# Mutating a minibinder against ParE

The surface in question is a stretch of helices and a neighboring strand near the N-terminus of ParE, a plasmid stabilization system protein from Bacteroidales. It mixes aromatic and aliphatic side chains with charged ones, and our binder has 78 residues with which to cover it.

The target sequence: MKIKFLIAAEEHLEDIYNSIAGTNEHAAVRLYNDFLDEIDRLRDFPLMAAVEPVLINEPQIFRGLIVKHNYKVIYYIKGDTVYIAAIWDCRQDPKTNRKKIK

The starting binder: SRRSEFARELKRLDDRFYEQIKDPGDRRRLVHLFYKFFLLFIKDDQKNMGRVFRKIVELAEKNGLDTSEFVELFREYQ

Backbone model:
């Protein structure tokens, strides 16, 4: 499978990095690497994450890959490509997270 | 796998370069460049990987670091 990031997902990941880097740059680096390592596994295991029930009525079949307990990588599959659509903070209100889908 | 080995070695080199660079500005630039490089690796963007690779080597050499392992790692990946 190919992996493509939507612009919103890259911005979400960068925002998460920046929120941590101000106090602990090494922790921010490791978290960013953990995200990218888990996302890269979708190349071989695109169906590893469950369908996201909050997005069941959307035109795409969205799946939610849990990273580090507090984050969810929202993605869908189209053809030979996994599209990374958003990064959700699971501690935030579900309504706020749903607005992050493009 | 070959991808897993590359990613593991890339992260090891990132950590080692980070520890060796003392200038705060260059250290922050290094962190940003390695993040771009890893993202491009996941996206399979060979052309932009080469561009960022050269920037990392330049920054590391400016700071007196040995880049030979990183150069060999990238050469073997291609």
């Amino acid at each position: 499978m190919k992996i493509k990031f939507l612009i919103a997902a890259e911005e979400h990941l960068e925002d998460i990095y920046n929120s941590i880097a101000g106090t602990n740059e090494h922790a921010a680096v490791r978290l960013y690497n953990d995200f990218l390592d888990e996302i890269d596994r979708l190349r071989d295991f695109p169906l590893m994450a469950a369908v996201e029930p909050v997005l069941i009525n959307e035109p795409q079949i969205f799946r939610g890959l849990i990273v580090k307990h507090n984050y969810k990588v929202i993605y869908y599959i189209k053809g030979d490509t996994v599209y990374i659509a958003a990064i959700w903070d699971c501690r935030q209100d579900p309504k706020t997270n749903r607005k992050k889908i493009k | 796998s070959r991808r897993s080995e590359f990613a593991r070695e890339l992260k090891r080199l990132d950590d080692r370069f980070y520890e060796q660079i003392k200038d705060p500005g260059d250290r922050r630039r290094l962190v940003h460049l390695f993040y771009k490089f890893f993202l491009l690796f996941i996206k399979d963007d060979q052309k932009n990987m080469g561009r960022v690779f050269r920037k990392i080597v330049e920054l590391a050499e400016k700071n007196g670091l040995d880049t030979s392992e990183f150069v060999e790692l990238f050469r073997e990946y291609q």

Every structure and effect on binding here is a computed estimate, and none has been measured. Each step mutates the running best, initially the starting binder, which the model cannot place on ParE with confidence. Mutations are always in the binder, and ParE's residues are marked as the target's.

## Tyr35Glu

Tyr35, in the binder's second helix, has no reliable contacts yet. Is Tyr35Glu predicted to help? No, it is detrimental. The placement stays uncertain, so contacts cannot explain why.

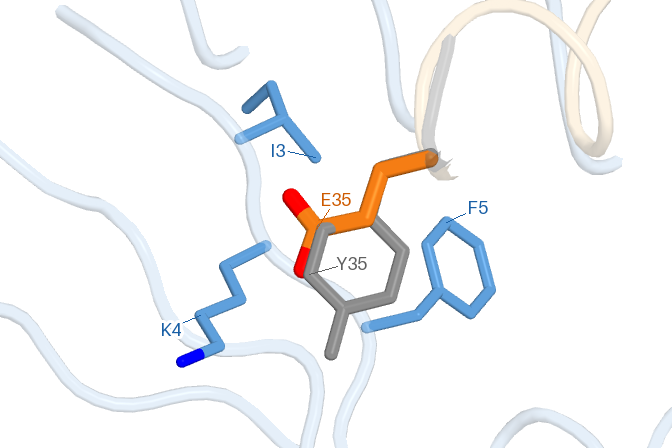
Tyr35Glu with target Ile3, Lys4 and Phe5, designs superimposed; close-ups show the old side chain in gray, the new in orange and target residues in blue. These views use one predicted model apiece and draw its polar contacts as dashes; a bond that most other predictions lack is treated as absent in the text.

## Lys43Glu

Lys43 ends the second helix, also without known partners. Would Lys43Glu strengthen predicted binding? Yes, greatly, and it joins the running best. The binder now docks convincingly, with Glu43 against target Lys4 and Phe5 and hydrogen-bonded to the latter's backbone. A carboxylate can accept a bond from a backbone NH, as lysine cannot, which may anchor the binder.

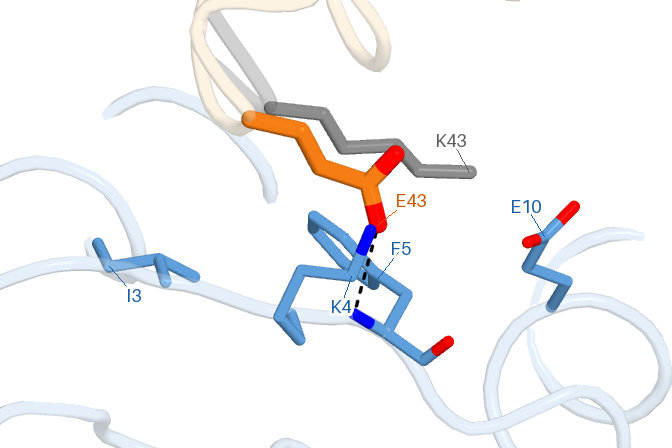
Lys43Glu with target Ile3, Lys4, Phe5 and Glu10.

## Glu43Leu

What happens if Glu43Leu replaces that strand contact? Predicted binding falls sharply, and the docking becomes uncertain. Leucine can pack but its side chain cannot hydrogen-bond, suggesting that packing alone is insufficient here.

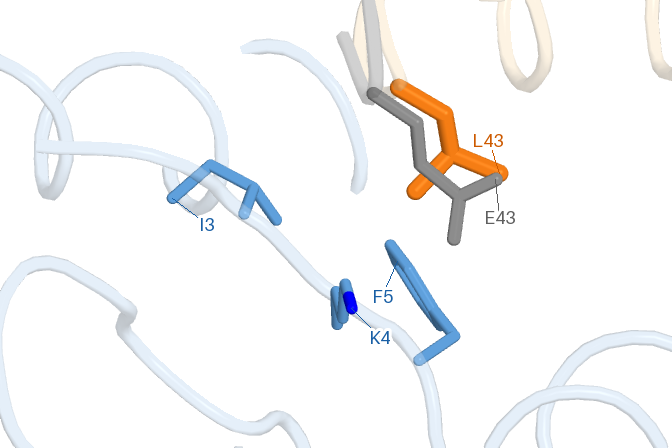
Glu43Leu with target Ile3, Lys4 and Phe5.

## Arg3Tyr

Arg3, in the first helix, forms a salt bridge with target Asp40 and rests against the like-charged target Arg43. Is Arg3Tyr beneficial in the model? No, it is very harmful. No dependable placement remains, probably because the attraction to target Asp40 is gone.

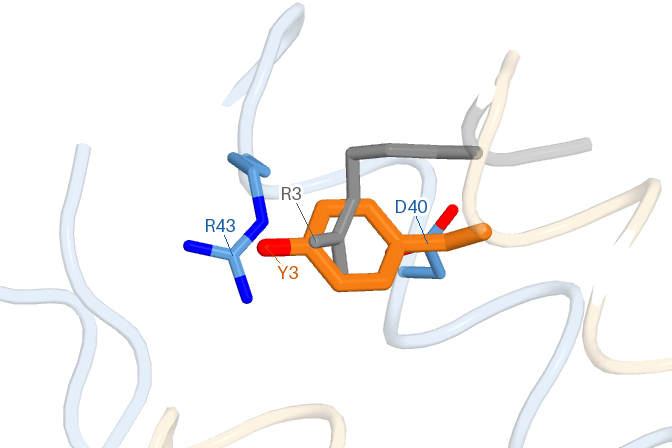
Arg3Tyr with target Asp40 and Arg43.

## Glu19Met, Lys36Leu and Ile42His

Glu19, in the first helix, grazes target His26. In the second, Lys36 pairs with target Glu10, while Ile42 nestles among target Ile3, Phe5, Leu36 and Asp40, its backbone bonded to target Arg43. Would these three mutations tighten modelled binding? No, it weakens greatly, and the binder loses its defined position. A polar ring may suit Ile42's mostly greasy site poorly, but no single mutation can be blamed.

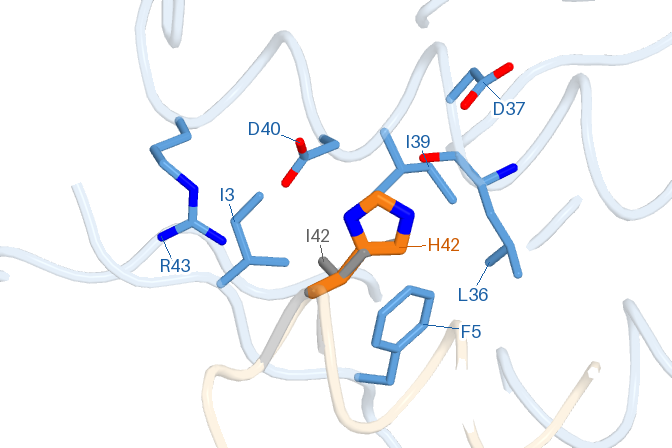
Ile42His with target Ile3, Phe5, Leu36 and Asp40, designs superimposed.

## Glu43Asn

Back at the residue bonded to target Phe5, what does Glu43Asn do? Computed binding drops steeply, with no clear docking. Asparagine can hydrogen-bond, but it is shorter and uncharged, and either difference could matter.

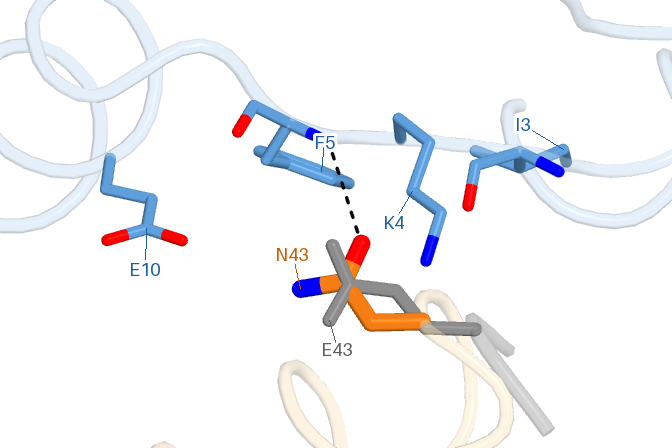
Glu43Asn with target Ile3, Lys4, Phe5 and Glu10.

## Glu43Asp

Glu43Asp keeps the charge beside target Lys4 and Phe5 while removing one methylene. Is it predicted to be useful? No, it does severe damage, again leaving the placement unresolved. Charge alone seems insufficient: reaching the strand likely takes glutamate's length.

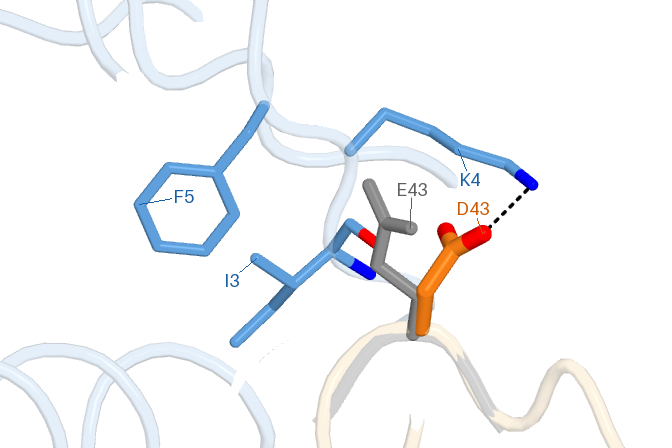
Glu43Asp with target Ile3, Lys4 and Phe5.

## Asp14His

Asp14, in the first helix, only brushes target Val29 and Asn33. Would Asp14His make predicted binding stronger? Yes, much stronger, and it is carried forward. His14 lies against target Val29, plausibly a better neighbor for a ring than for a water-loving carboxylate, though this modest contact hardly explains so large a gain.

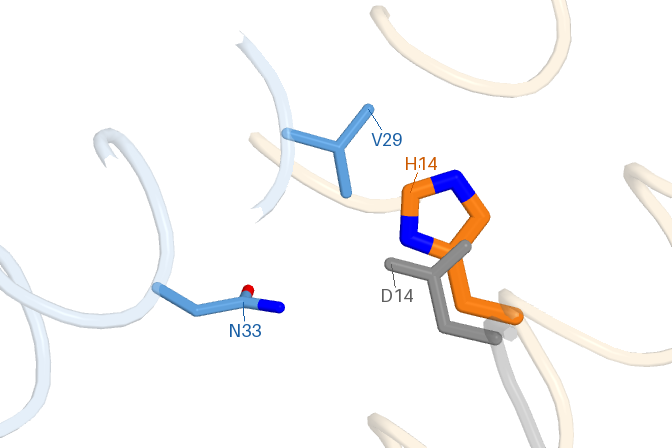
Asp14His with target Val29 and Asn33.

## Val31Tyr

Val31, in the second helix, sits against target Tyr17 and Val29. What follows from Val31Tyr? Modelled binding decreases heavily, and the model can no longer settle the binder. The site may be too tight for a large ring.

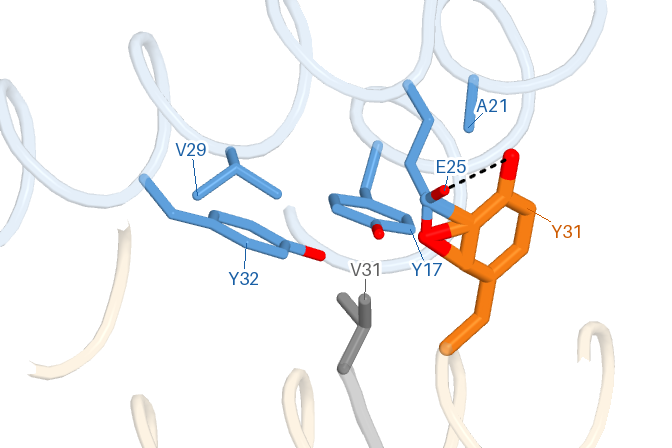
Val31Tyr with target Tyr17, Ala21, Glu25, Val29 and Tyr32.

## Tyr35Phe

In the docked binder, Tyr35 touches target Tyr32. Does the model count Tyr35Phe as beneficial? Yes, and it enters the running best. Phe35 keeps that contact and adds target Tyr17 and Val29. Without the hydroxyl, the ring presumably settles more easily into this hydrophobic patch.

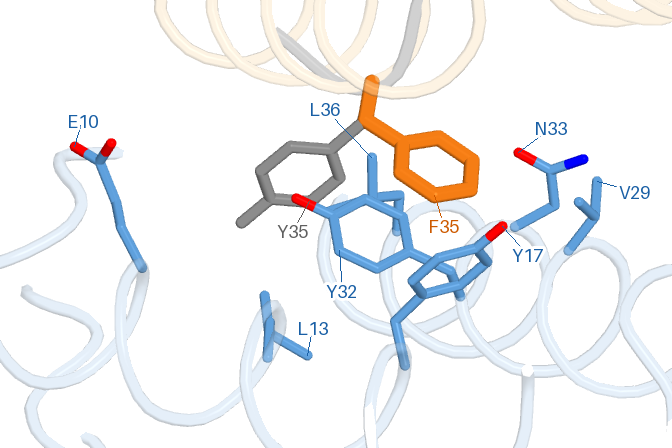
Tyr35Phe with target Tyr17, Val29 and Tyr32.

## Lys11Leu

Lys11, in the first helix, lies along target Asn33 and forms a salt bridge with target Asp37. Would Lys11Leu improve predicted binding? No, it weakens it greatly. Leu11 still meets target Asn33 but loses the bridge, and Phe35 trades target Tyr17 and Val29 for Leu13 and Glu14. The likely cost is a lost charge pair with little in return.

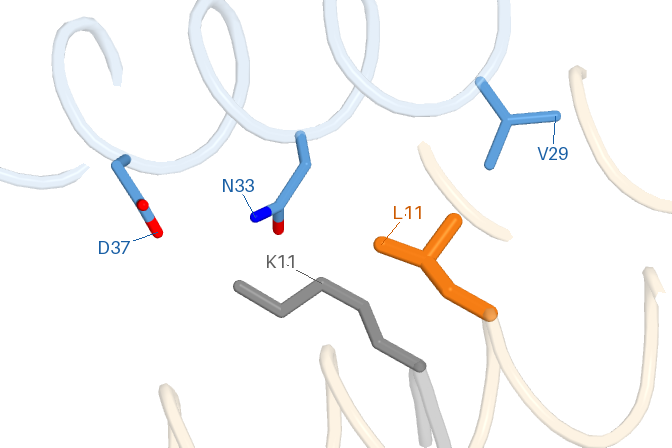
Lys11Leu with target Val29, Asn33 and Asp37.

## Phe38Leu

Phe38, in the second helix, leans on target Leu36. What happens with Phe38Leu? Predicted binding decreases. Leu38 touches the same residue, so the contacts offer no clear explanation.

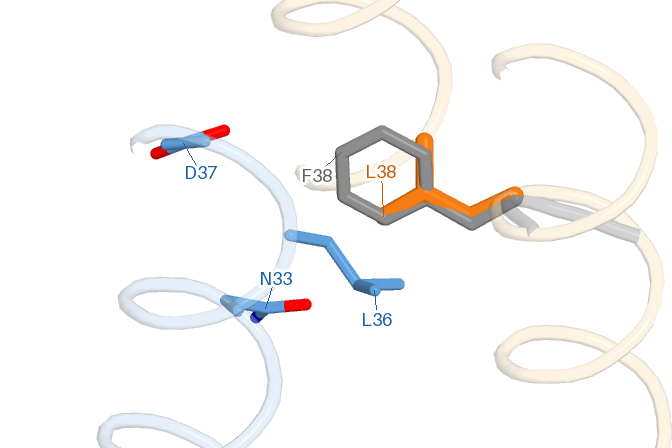
Phe38Leu with target Asn33, Leu36 and Asp37.

## Val31Lys

Val31 now rests on target Tyr17. Is Val31Lys favorable in the model? No, it is strongly detrimental. Lys31 merely skims target Asn18 and Ala21, and the binder shifts. His32 gains a hydrogen bond to target Glu14, but Tyr18 loses its bond to target Glu25 and Phe35 leaves target Val29. Together with the tyrosine result, this suggests the site prefers something small and nonpolar.

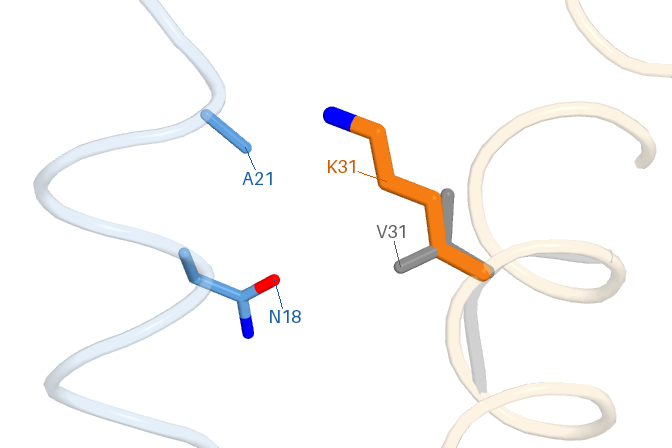
Val31Lys with target Asn18 and Ala21, designs superimposed.

## Ile42Gln

Ile42 fills the site between target Ile3, Phe5, Leu36 and Asp40. Would Ile42Gln strengthen computed binding? No, it becomes far weaker. Gln42 hydrogen-bonds to the backbone of target Leu36 but no longer packs against target Ile3 or Asp40. The new bond apparently cannot repay the lost nonpolar fit.

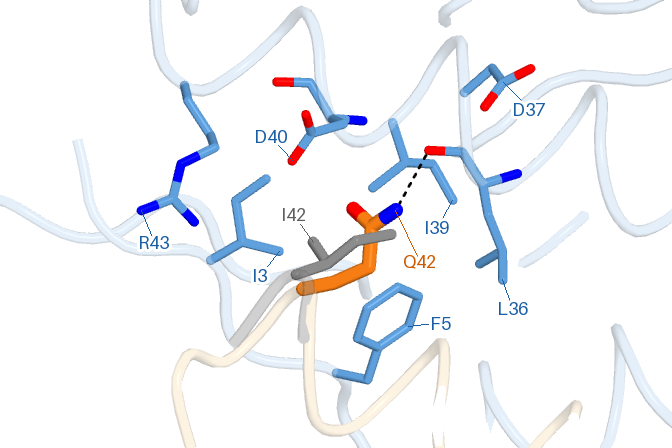
Ile42Gln with target Ile3, Phe5, Leu36, Asp40 and Arg43.

## Arg3Lys, Phe38Leu and Glu43Asp

Arg3 pairs with target Asp40, Phe38 touches target Leu36, and Glu43 holds the target's strand. What do these three conservative mutations do? Predicted binding plunges, and the docking is no longer trustworthy. Glu43Asp had that effect alone and Phe38Leu also hurt, so this says little about Arg3Lys.

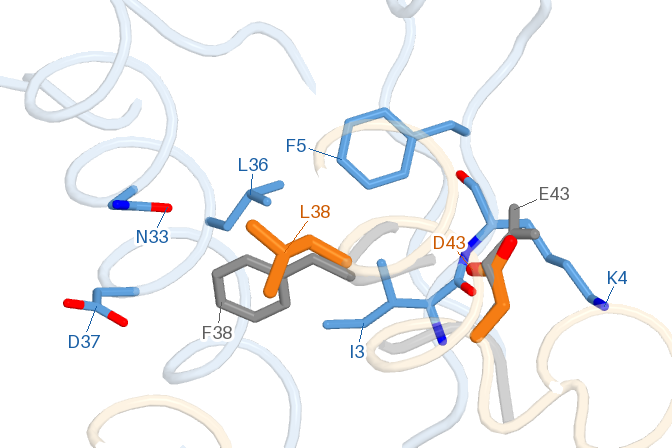
Glu43Asp and Phe38Leu with target Lys4, Phe5 and Leu36.

## Arg3Lys, Lys11Trp and Phe35Leu

Arg3 and Lys11 pair with target Asp40 and Asp37 respectively, while Phe35 meets target Tyr17, Val29 and Tyr32. Is this trio predicted to help? No, it makes little difference, and the running best stands.

Lys3 preserves its salt bridge. Trp11 gives up the other but hydrogen-bonds to target Asn33 and covers target Tyr17, Val29 and Tyr32. Leu35 touches target Glu14, Tyr17 and Tyr32, while Tyr18 lets go of target Glu25. Gains and losses may cancel, with tryptophan supplying packing that leucine at position 11 could not.

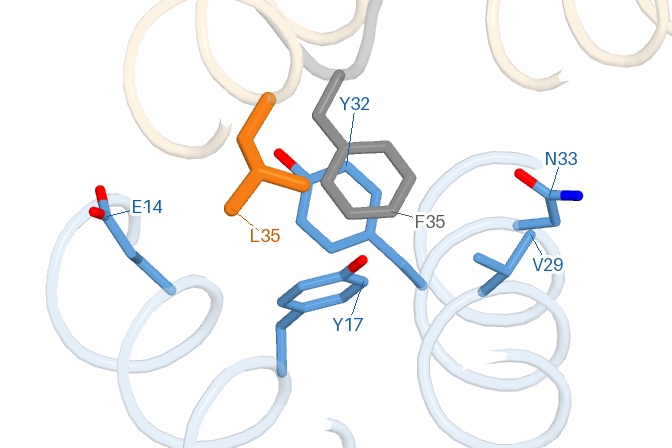
Phe35Leu with target Glu14, Tyr17, Val29 and Tyr32.

## Phe38Gln, Leu39Ile and Leu40His

Along the second helix, Phe38 touches target Leu36, Leu39 meets target Phe5 and Glu10, and Leu40 has no lasting partner. Would these mutations strengthen modelled binding? No, it stays about the same, and they are not kept. Gln38 retains its packing and adds a hydrogen bond to target Asn33, Ile39 keeps the same neighbors, and His40 remains unengaged. The preserved packing may explain the tie.

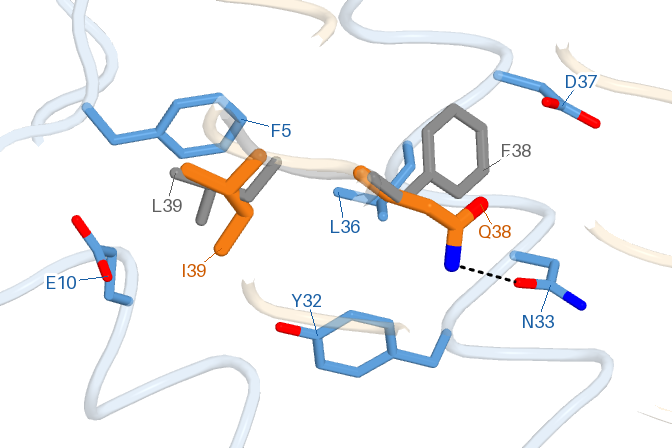
Leu39Ile and Phe38Gln with target Phe5, Glu10, Asn33 and Leu36.

## His32Met, Leu39Arg and Asp44Glu

His32, in the second helix, grazes target Glu14, and Leu39 lies against target Phe5 and Glu10. Asp44, in the following loop, pairs with target Arg43. What happens when all three change? Predicted binding increases, giving a new running best.

Met32 packs against target Glu14 and Tyr17. Arg39 keeps leucine's neighbors, reaches target Leu36, hydrogen-bonds to target Tyr32 and takes over Lys36's salt bridge with target Glu10. Glu44 keeps its bridge and adds packing, and Arg28 gains a hydrogen bond to target Asn18. Longer side chains may cover this surface better, though none can be credited individually.

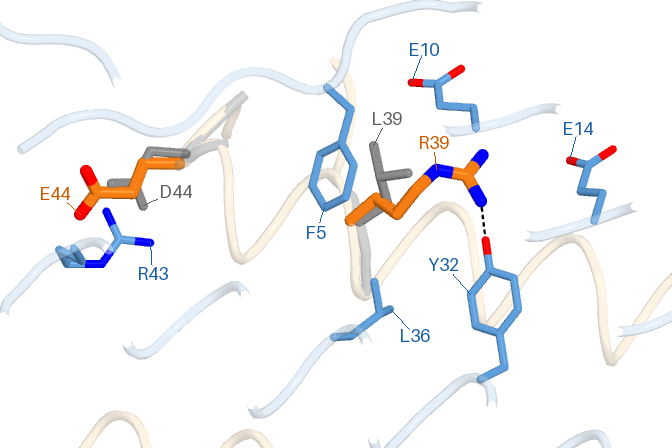
Leu39Arg and Asp44Glu with target Phe5, Glu10, Tyr32, Leu36 and Arg43.

## What ParE wants from a binder

The best design carries Asp14His, His32Met, Tyr35Phe, Leu39Arg, Lys43Glu and Asp44Glu. It docks confidently and is predicted to bind far better than the start.

Its sequence: SRRSEFARELKRLHDRFYEQIKDPGDRRRLVMLFFKFFRLFIEEDQKNMGRVFRKIVELAEKNGLDTSEFVELFREYQ

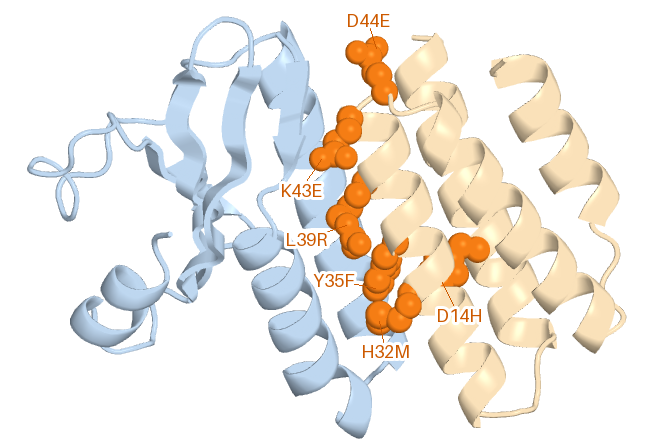
The final complex, with the target pale blue, the binder pale orange and side chains that differ from the start as orange spheres.

The predictions favor glutamate at binder position 43, bonded to the backbone of target Phe5, beside a hydrophobic Ile42 that reaches target Ile3, Phe5 and Leu36. Around target Tyr17, Val29 and Tyr32, they favor a compact Val31, a nonpolar Phe35 and histidine over aspartate at 14. Positive charges at 3 and 11 suit target Asp40 and Asp37, although tryptophan at 11 is tolerated in combination. Met32, Arg39 and Glu44 are favored as a set.

The changes to avoid, by the same predictions, are shortening or neutralizing Glu43, making position 42 polar, putting bulk or charge at 31, swapping Phe38 for leucine, and giving up the salt bridges at 3 or 11 without compensation.